# Design review: a nanobody against Bacillota arsenate reductase

The starting design was a nanobody modelled with its three CDR loops and part of its framework against arsenate reductase from Bacillota. All structures and binding outcomes here are computer predictions, not measurements. Residues are numbered sequentially along each chain, without an antibody numbering scheme.

Target sequence: MLKVYCYKKCSTCKKAIKWLDNHSIDYKYYEITEERPQEDLFKLWLQDTEKKATYFFNTSGNLYRTMNLKDKLKELSIEEKAKLLADNGMLIKRPLVIKDDGSVLCGFKEEKYKEFL

Starting binder: QVQLQESGGGSVQAGGSLRLSCVASGSIGILEYMDWYRQAPGKQRELVAGIDKDGSTLYGDFVKGRFTISRDNAKNTVYLQMDSLKPEDTAVYYCAALEKISEDEPEDYWGHGTQVTVSS

Folding the sequences together gives this model.
């Protein structure tokens, strides 16, 4: 069963949820401001050399900009990045989907979501 | 590729005003936002103001209504009107932008900076 982390006011999240429902995909919904993946999961995903750290961050968000992460992110350790994401739901790129195998998908791309069919 | 060029910096006495400009050029897609940052000697770079593609604005806490960010989409230009300047505003001011080519590949751009000096 997919675990889907979203923000209730996010238009991209609404599109993703509508797509999953229209295709009868089973998932568990989590409100990202209330519940988040644990820090250890973010550490594992951040160690993946195929993805940049910015893949996991809401780089368009106000919190990302006011914290100046555009400048500081490269100076942070994997542990520090994982802690920021686990502690600050508005920093997480959403939707965030955890697949049955424990792998992660950030953002909504219909081509990627077709893998759930 | 996007290039950002700042202008309008200079020296002014405390209480004075300056207007900074940042022109975006090159192969411009959709810029999610354009921001002004500043860096004083020995300090970390900090957000001054930002404006997103929909016109929503964001200001650093220290601005306290003294600065106004605005945008001219026809010229791909963002302005920072700085009023009631204080010596503490002395810094290099940088334009920055974010372009989302895809959800997985955001692109960050920085200008070269323009010096603002406020004398007492």
């Amino acid at each position: 069963m997919l675990k889907v982390y979203c923000y209730k006011k996010c238009s991209t999240c609404k599109k993703a949820i509508k797509w999953l429902d229209n295709h009868s995909i089973d998932y568990k919904y989590y409100e990202i401001t209330e519940e988040r993946p644990q820090e250890d999961l973010f550490k594992l995903w951040l160690q993946d050399t195929e993805k940049k750290a910015t893949y996991f961050f809401n780089t368009s968000g106000n919190l990302y900009r006011t914290m100046n992460l555009k400048d500081k992110l490269k100076e942070l350790s994997i542990e520090e990045k994982a802690k920021l994401l686990a502690d600050n739901g508005m920093l997480i790129k959403r939707p965030l989907v955890i697949k049955d195998d424990g792998s992660v998908l950030c953002g909504f791309k219909e081509e990627k979501y077709k893998e759930f069919l | 590729q996007v290039q950002l060029q700042e202008s309008g910096g200079g020296s002014v006495q405390a209480g004075g005003s300056l207007r900074l400009s940042c022109v975006a050029s090159g192969s411009i897609g959709i810029l999610e936002y354009m921001d002004w940052y500043r860096q004083a000697p020995g300090k970390q770079r900090e957000l001054v103001a930002g404006i997103d593609k929909d016109g929503s604005t964001l200001y650093g806490d220290f601005v306290k209504g003294r600065f106004t960010i605005s945008r001219d989409n026809a010229k791909n230009t963002v302005y920072l009107q700085m009023d009631s300047l204080k010596p503490e505003d002395t810094a290099v001011y940088y334009c920055a932008a974010l372009e989302k080519i895809s959800e997985d590949e955001p692109e960050d751009y920085w200008g070269h900076g323009t010096q603002v000096t406020v004398s007492s």

In CDR1, Asp35 formed a salt bridge with target Arg65, and Tyr33 lay nearby. CDR2's Leu58 rested on target Asn62, Arg65 and Thr66, while the framework met target Thr66, Asn68 and Lys70. In CDR3, Asp104 and Asp108 paired with target Lys109 and Lys70 respectively.

## Trial 1: Y33T and I51L

The binder bearing Y33T and I51L was predicted to engage the target far more tightly than the starting design. In CDR1, Tyr33 had hydrogen-bonded to the backbone of target Thr59 and touched Ser60, Arg65 and Lys70. The smaller threonine kept only Ser60 and Arg65. CDR2 position 51 grazed target Arg65 before and after.

Framework Tyr37 now reached target Lys70, and Arg45 gained a salt bridge with target Asp71. Closer framework seating may explain the gain, though neither swap was tested alone. Both were carried forward.

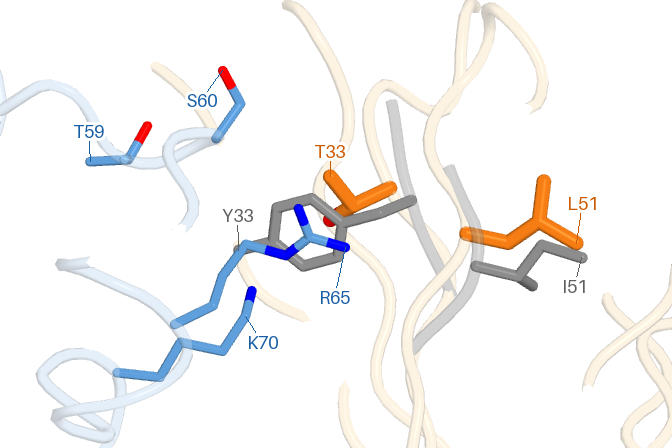
Y33T and I51L beside target Thr59, Ser60, Arg65 and Lys70, with old side chains gray, new ones orange and target residues blue. Here and below, any dashes link polar atoms that lie close in one sampled model; the text counts only contacts that most of the models share.

## Trial 2: D108T

Carrying D108T, the binder was probably weaker than the best design so far. Threonine at this CDR3 position still touched target Lys70 but, being neutral, could not keep the salt bridge. A new one between binder Glu105 and target Lys52 apparently did not compensate. Asp108 stayed.

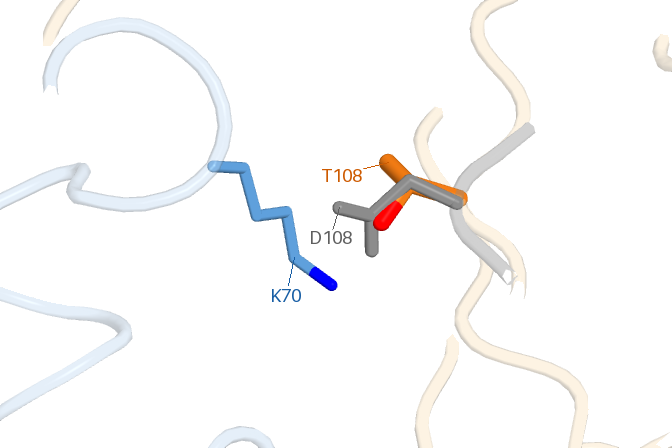
D108T beside target Lys70.

## Trial 3: D108S

With D108S applied, binding was presumably reduced. Serine also gave up the salt bridge and only brushed target Lys70, while binder Tyr37 lost its contact with that lysine. Two neutral replacements had fallen short, suggesting that the negative charge mattered. Asp108 was again retained.

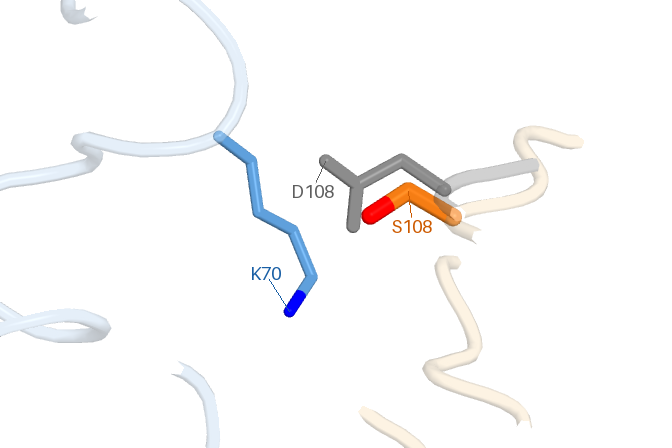
D108S beside target Lys70.

## Trial 4: L98Q

The binder bearing L98Q was predicted to hold the target more tightly than the best design so far. Leu98, in CDR3, had rested against the target's loop residues Thr59 and Ser60. Glutamine stayed against Thr59 and added a hydrogen bond to it. An amide likely suited this polar loop better than a hydrocarbon side chain. The swap was kept.

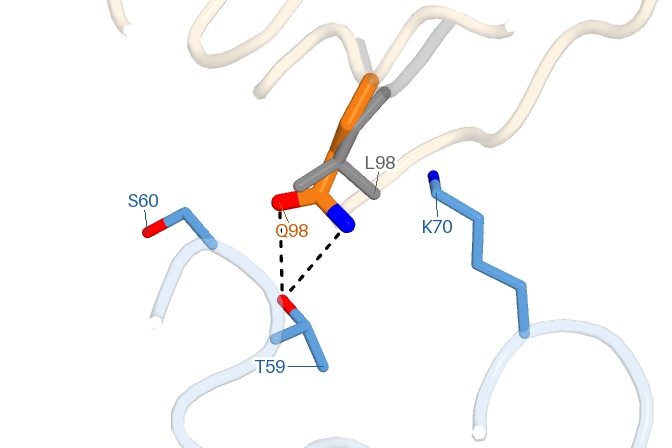
L98Q beside target Thr59, Ser60 and Lys70.

## Trial 5: I28S

Carrying I28S, the binder probably bound about as well as the best design so far. Neither side chain at this CDR1 position made lasting contact with the target, which fits the indifference. The swap was not adopted.

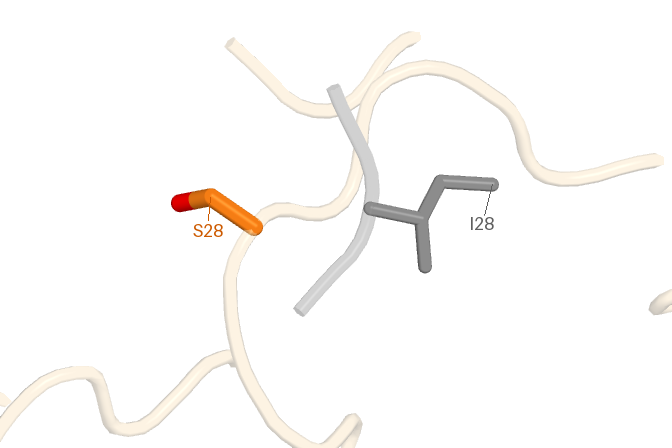
I28S, with no target residue near enough to draw.

## Trial 6: L58F and D104N

With L58F and D104N applied, binding was presumably much reduced. The variant could not be placed reliably, so its contacts were unknown. Asparagine removed the charge that had paired Asp104 with target Lys109, and phenylalanine added bulk where Leu58 met target Asn62, Arg65 and Thr66. Either could have been responsible, and both were dropped.

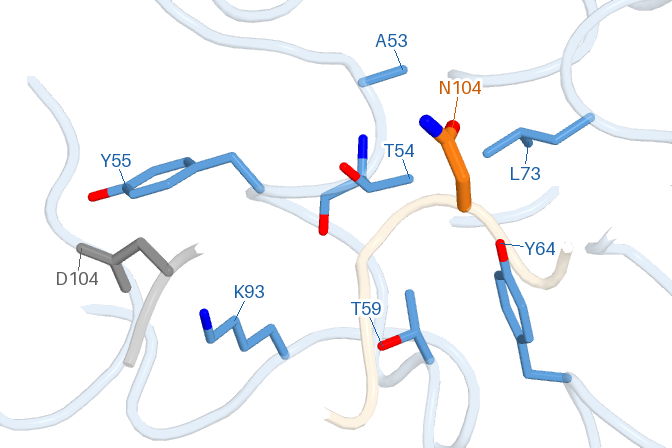
D104N, with the variant laid onto the earlier pose, among target residues including Tyr55, Thr59 and Lys93.

## Trial 7: L58T and A97L

The binder bearing L58T and A97L was predicted to engage far less tightly than the best design so far. The shorter Thr58 kept target Asn62 but lost Arg65 and Thr66. In CDR3, Ala97 had skimmed target Lys70, whereas leucine found no stable partner.

Binder Tyr37 also lost target Arg65 and Asn68, and Asp108 lay less closely against target Lys70, although Leu47 gained a backbone hydrogen bond to target Asn68. The loosening seemed widespread and could not be assigned to one swap. Neither was kept.

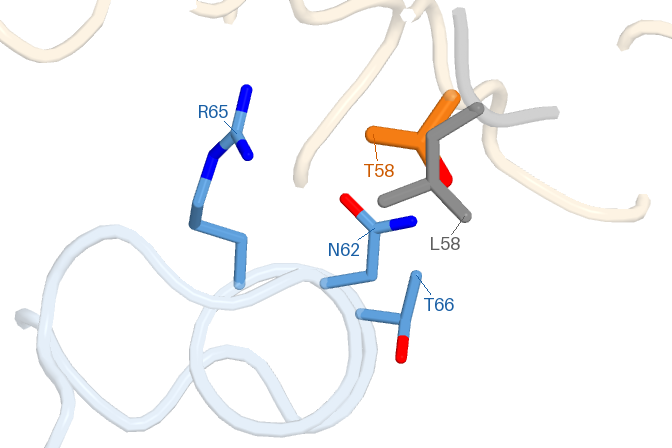
L58T beside target Asn62, Arg65 and Thr66.

## Trial 8: I28K, L58I and Q98R

Carrying I28K, L58I and Q98R, the binder was probably much weaker than the best design so far. Lys28 stayed clear of the target, and Ile58 preserved leucine's contacts. Arg98 kept the hydrogen bond to target Thr59 but brought a positive charge close to target Lys70, making repulsion a plausible, unisolated cause.

Binder Glu32 and Leu47 gained hydrogen bonds, while Tyr37 and Arg45 lost their hold on target Asn68. All three swaps were discarded.

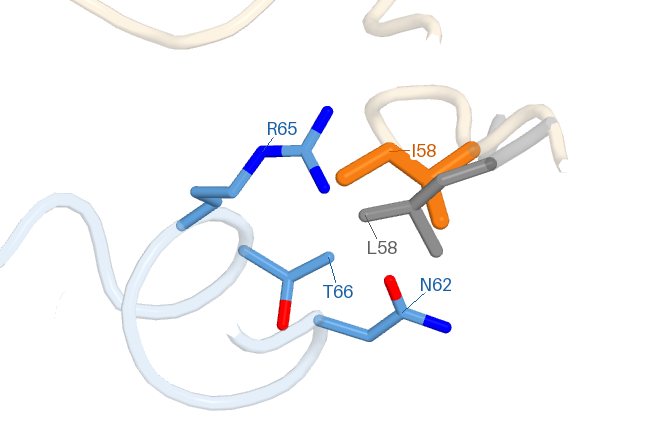
L58I beside target Asn62, Arg65 and Thr66.

## Trial 9: T33S, Q98D and D108Y

With T33S, Q98D and D108Y applied, predicted binding fell sharply, and no dependable pose emerged. Tyrosine removed the charge facing target Lys70, a loss already unfavorable at position 108. Shortening the side chains that met target Ser60 and Arg65 (Thr33) and Thr59 (Gln98) may have added to the cost. None was kept.

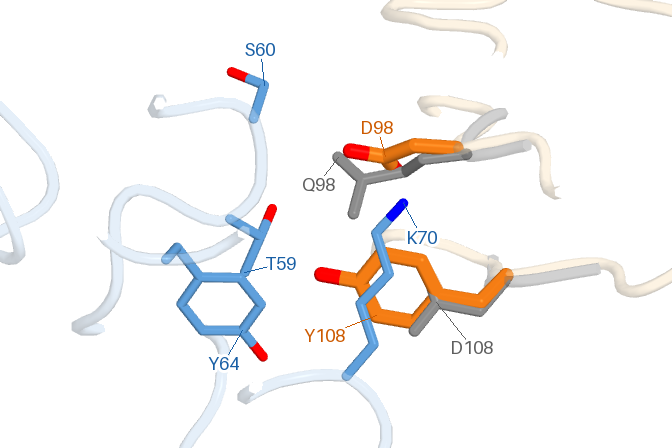
D108Y and Q98D beside target Thr59, Ser60, Tyr64 and Lys70.

## Trial 10: D52N, S102D and E105Y

The binder bearing D52N, S102D and E105Y was predicted to engage more tightly than the best design so far. In CDR2, Asp52 had only grazed target Arg65, whereas asparagine, whose amide both donates and accepts, hydrogen-bonded to Asn62 and Arg65. In CDR3, position 102 went from no lasting contact to a faint one with target Lys109. Glu105 had hardly reached target Lys52, but tyrosine bonded to its backbone and laid its ring against Lys52 and Tyr55.

Binder Asp104 gained a backbone hydrogen bond to target Lys93, and Leu47 replaced Tyr37 and Arg45 at target Asn68. Asn52 and Tyr105 looked the likeliest contributors, but neither was isolated. All three swaps were carried forward.

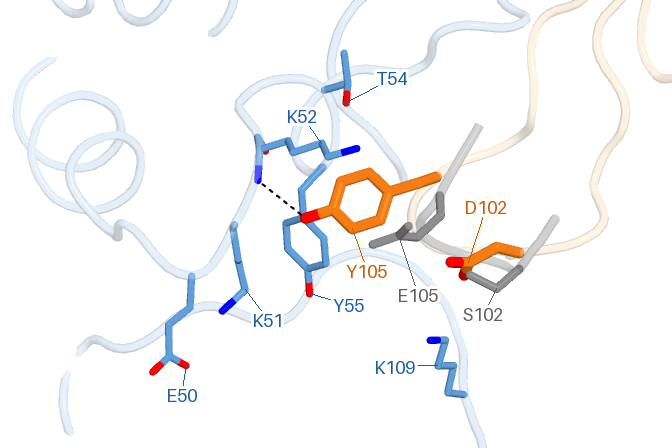
E105Y and S102D near target residues including Lys52, Tyr55 and Lys109.

## Trial 11: L58Q, D104R and P106E

Carrying L58Q, D104R and P106E, the binder was probably far weaker than the best design so far. Its placement was uncertain. Arg104 reversed a charge that had sat by target Lys93 and Lys109, which would be expected to repel. Replacing Leu58, by target Asn62, or the rigid CDR3 Pro106, at the edge of target Thr59, could also have mattered. The set was dropped.

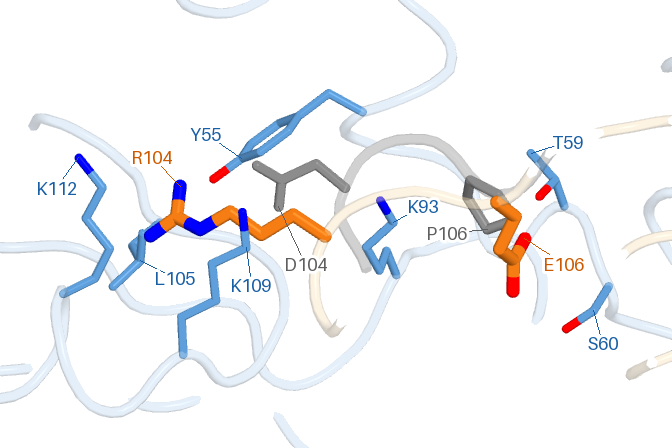
D104R and P106E, with the variant laid onto the earlier pose, near target residues including Tyr55, Lys93 and Lys109.

## Trial 12: D35W and Q98S

With D35W and Q98S applied, binding was presumably greatly reduced, and the modelling settled on no trustworthy arrangement. A bulky, neutral tryptophan could not reproduce Asp35's salt bridge with target Arg65, and serine may have been too short to reach target Thr59. Both were discarded.

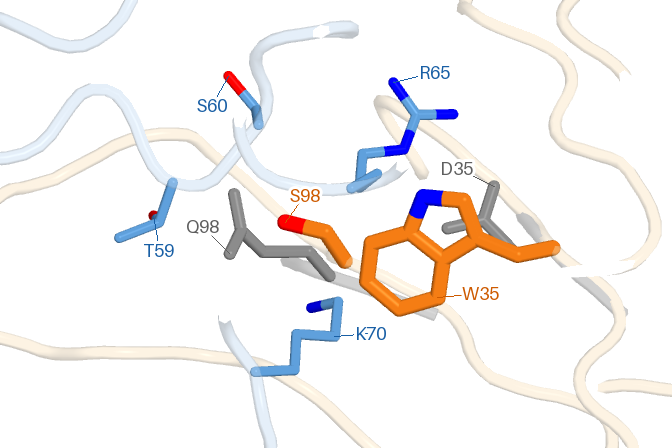
D35W and Q98S, with the variant laid onto the earlier pose, beside target Thr59, Ser60, Arg65 and Lys70.

## Trial 13: N52F

The binder bearing N52F was predicted to engage far less tightly than the best design so far. This swap alone left the pose in doubt. Phenylalanine could not make asparagine's hydrogen bonds to target Asn62 and Arg65, and its ring may have crowded that polar site. Asn52 stayed.

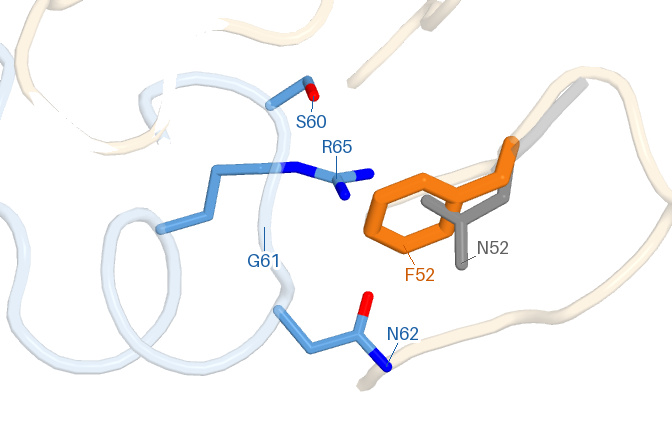
N52F, with the variant laid onto the earlier pose, beside target Ser60, Gly61, Asn62 and Arg65.

## Trial 14: L58P

Carrying L58P, the binder was probably about as strong as the best design so far. Leu58 by now touched only target Asn62, and proline did the same. Leucine thus seemed dispensable in this design, a reason for caution in blaming position 58 for earlier combined losses. The swap was not adopted.

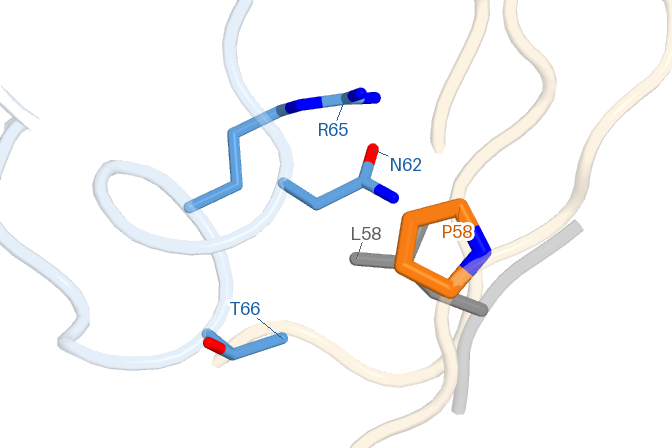
L58P beside target Asn62, Arg65 and Thr66.

## Trial 15: T33Y and L51Y

With T33Y and L51Y applied, binding was presumably maintained. The restored Tyr33 kept target Ser60 and Arg65 and hydrogen-bonded to Lys70, while position 51 still only skimmed Arg65. Binder Glu32 and Gln98 added interactions with target Ser60. The contacts did not explain why these additions brought no gain, but a small residue at 33 was evidently not required here. Neither swap was kept.

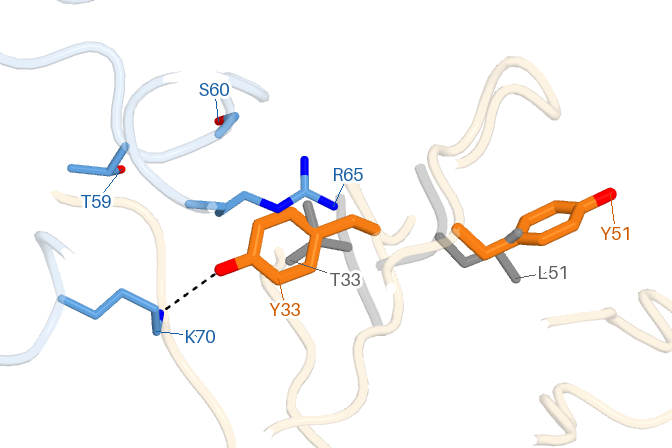
T33Y and L51Y beside target Thr59, Ser60, Arg65 and Lys70.

## Trial 16: T33S and E103Y

The binder bearing T33S and E103Y was predicted to engage far less tightly than the best design so far. The pose shifted, and Ser33 lost threonine's contacts with target Ser60 and Arg65. In CDR3, Glu103's backbone hydrogen bond to target Lys93 gave way to a glancing contact between tyrosine and target Ser60. Either swap might have driven the shift, and both were dropped.

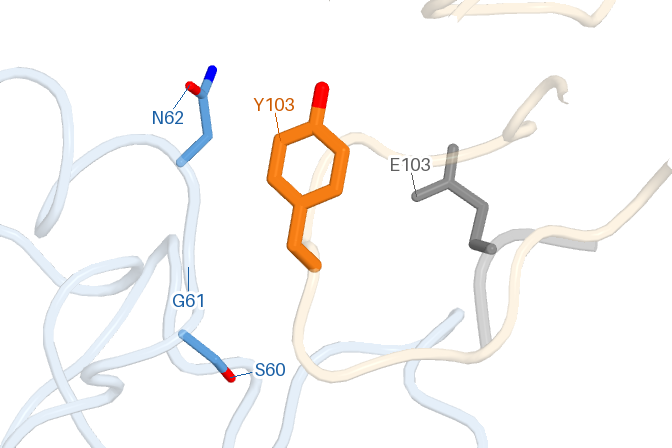
E103Y, with the old binder laid onto the new pose, beside target Ser60, Gly61 and Asn62.

## The final design and what the target wants

The best design overall came from trial 10 and carried Y33T, I51L, D52N, L98Q, S102D and E105Y. It was predicted to bind far better than the start, with a confidently modelled interface.

Final binder: QVQLQESGGGSVQAGGSLRLSCVASGSIGILETMDWYRQAPGKQRELVAGLNKDGSTLYGDFVKGRFTISRDNAKNTVYLQMDSLKPEDTAVYYCAAQEKIDEDYPEDYWGHGTQVTVSS

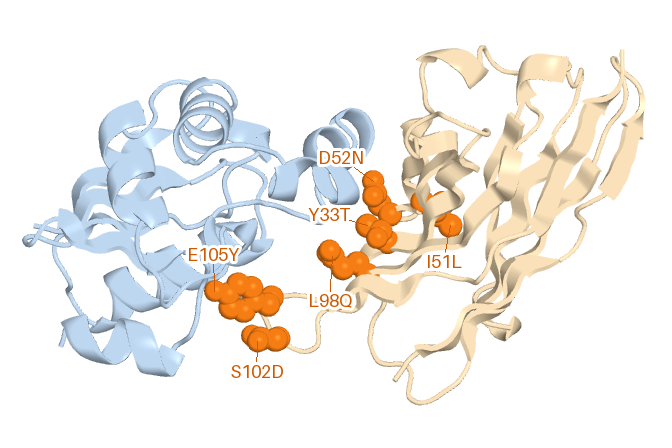
The final complex, with the target pale blue, the binder pale orange and side chains that differ from the start as orange spheres.

The predictions favored acidic side chains facing the target's basic ones: Asp108 at Lys70, Asp35 at Arg65 and Asp104 at Lys109. Only Asp108 was tested alone. They also favored amides at polar sites, with Gln98 at target Thr59 and Asn52 at target Asn62 and Arg65. Tyr105 offered an aromatic face to target Lys52 and Tyr55, though its benefit was not isolated. The framework shared the interface, with Tyr37 and Trp110 against target Lys70, Arg45 paired with Asp71, and Leu47 along Arg65, Thr66 and Asn68.

There was some latitude at binder positions 28, 51 and 58, and position 33 accepted threonine or tyrosine. The predictions argued against neutralizing Asp108 or putting phenylalanine at 52. More tentatively, since these came only in combinations, they argued against serine at 33, positive charge at 98 or 104, and replacing Asp35 or Glu103 with an aromatic residue.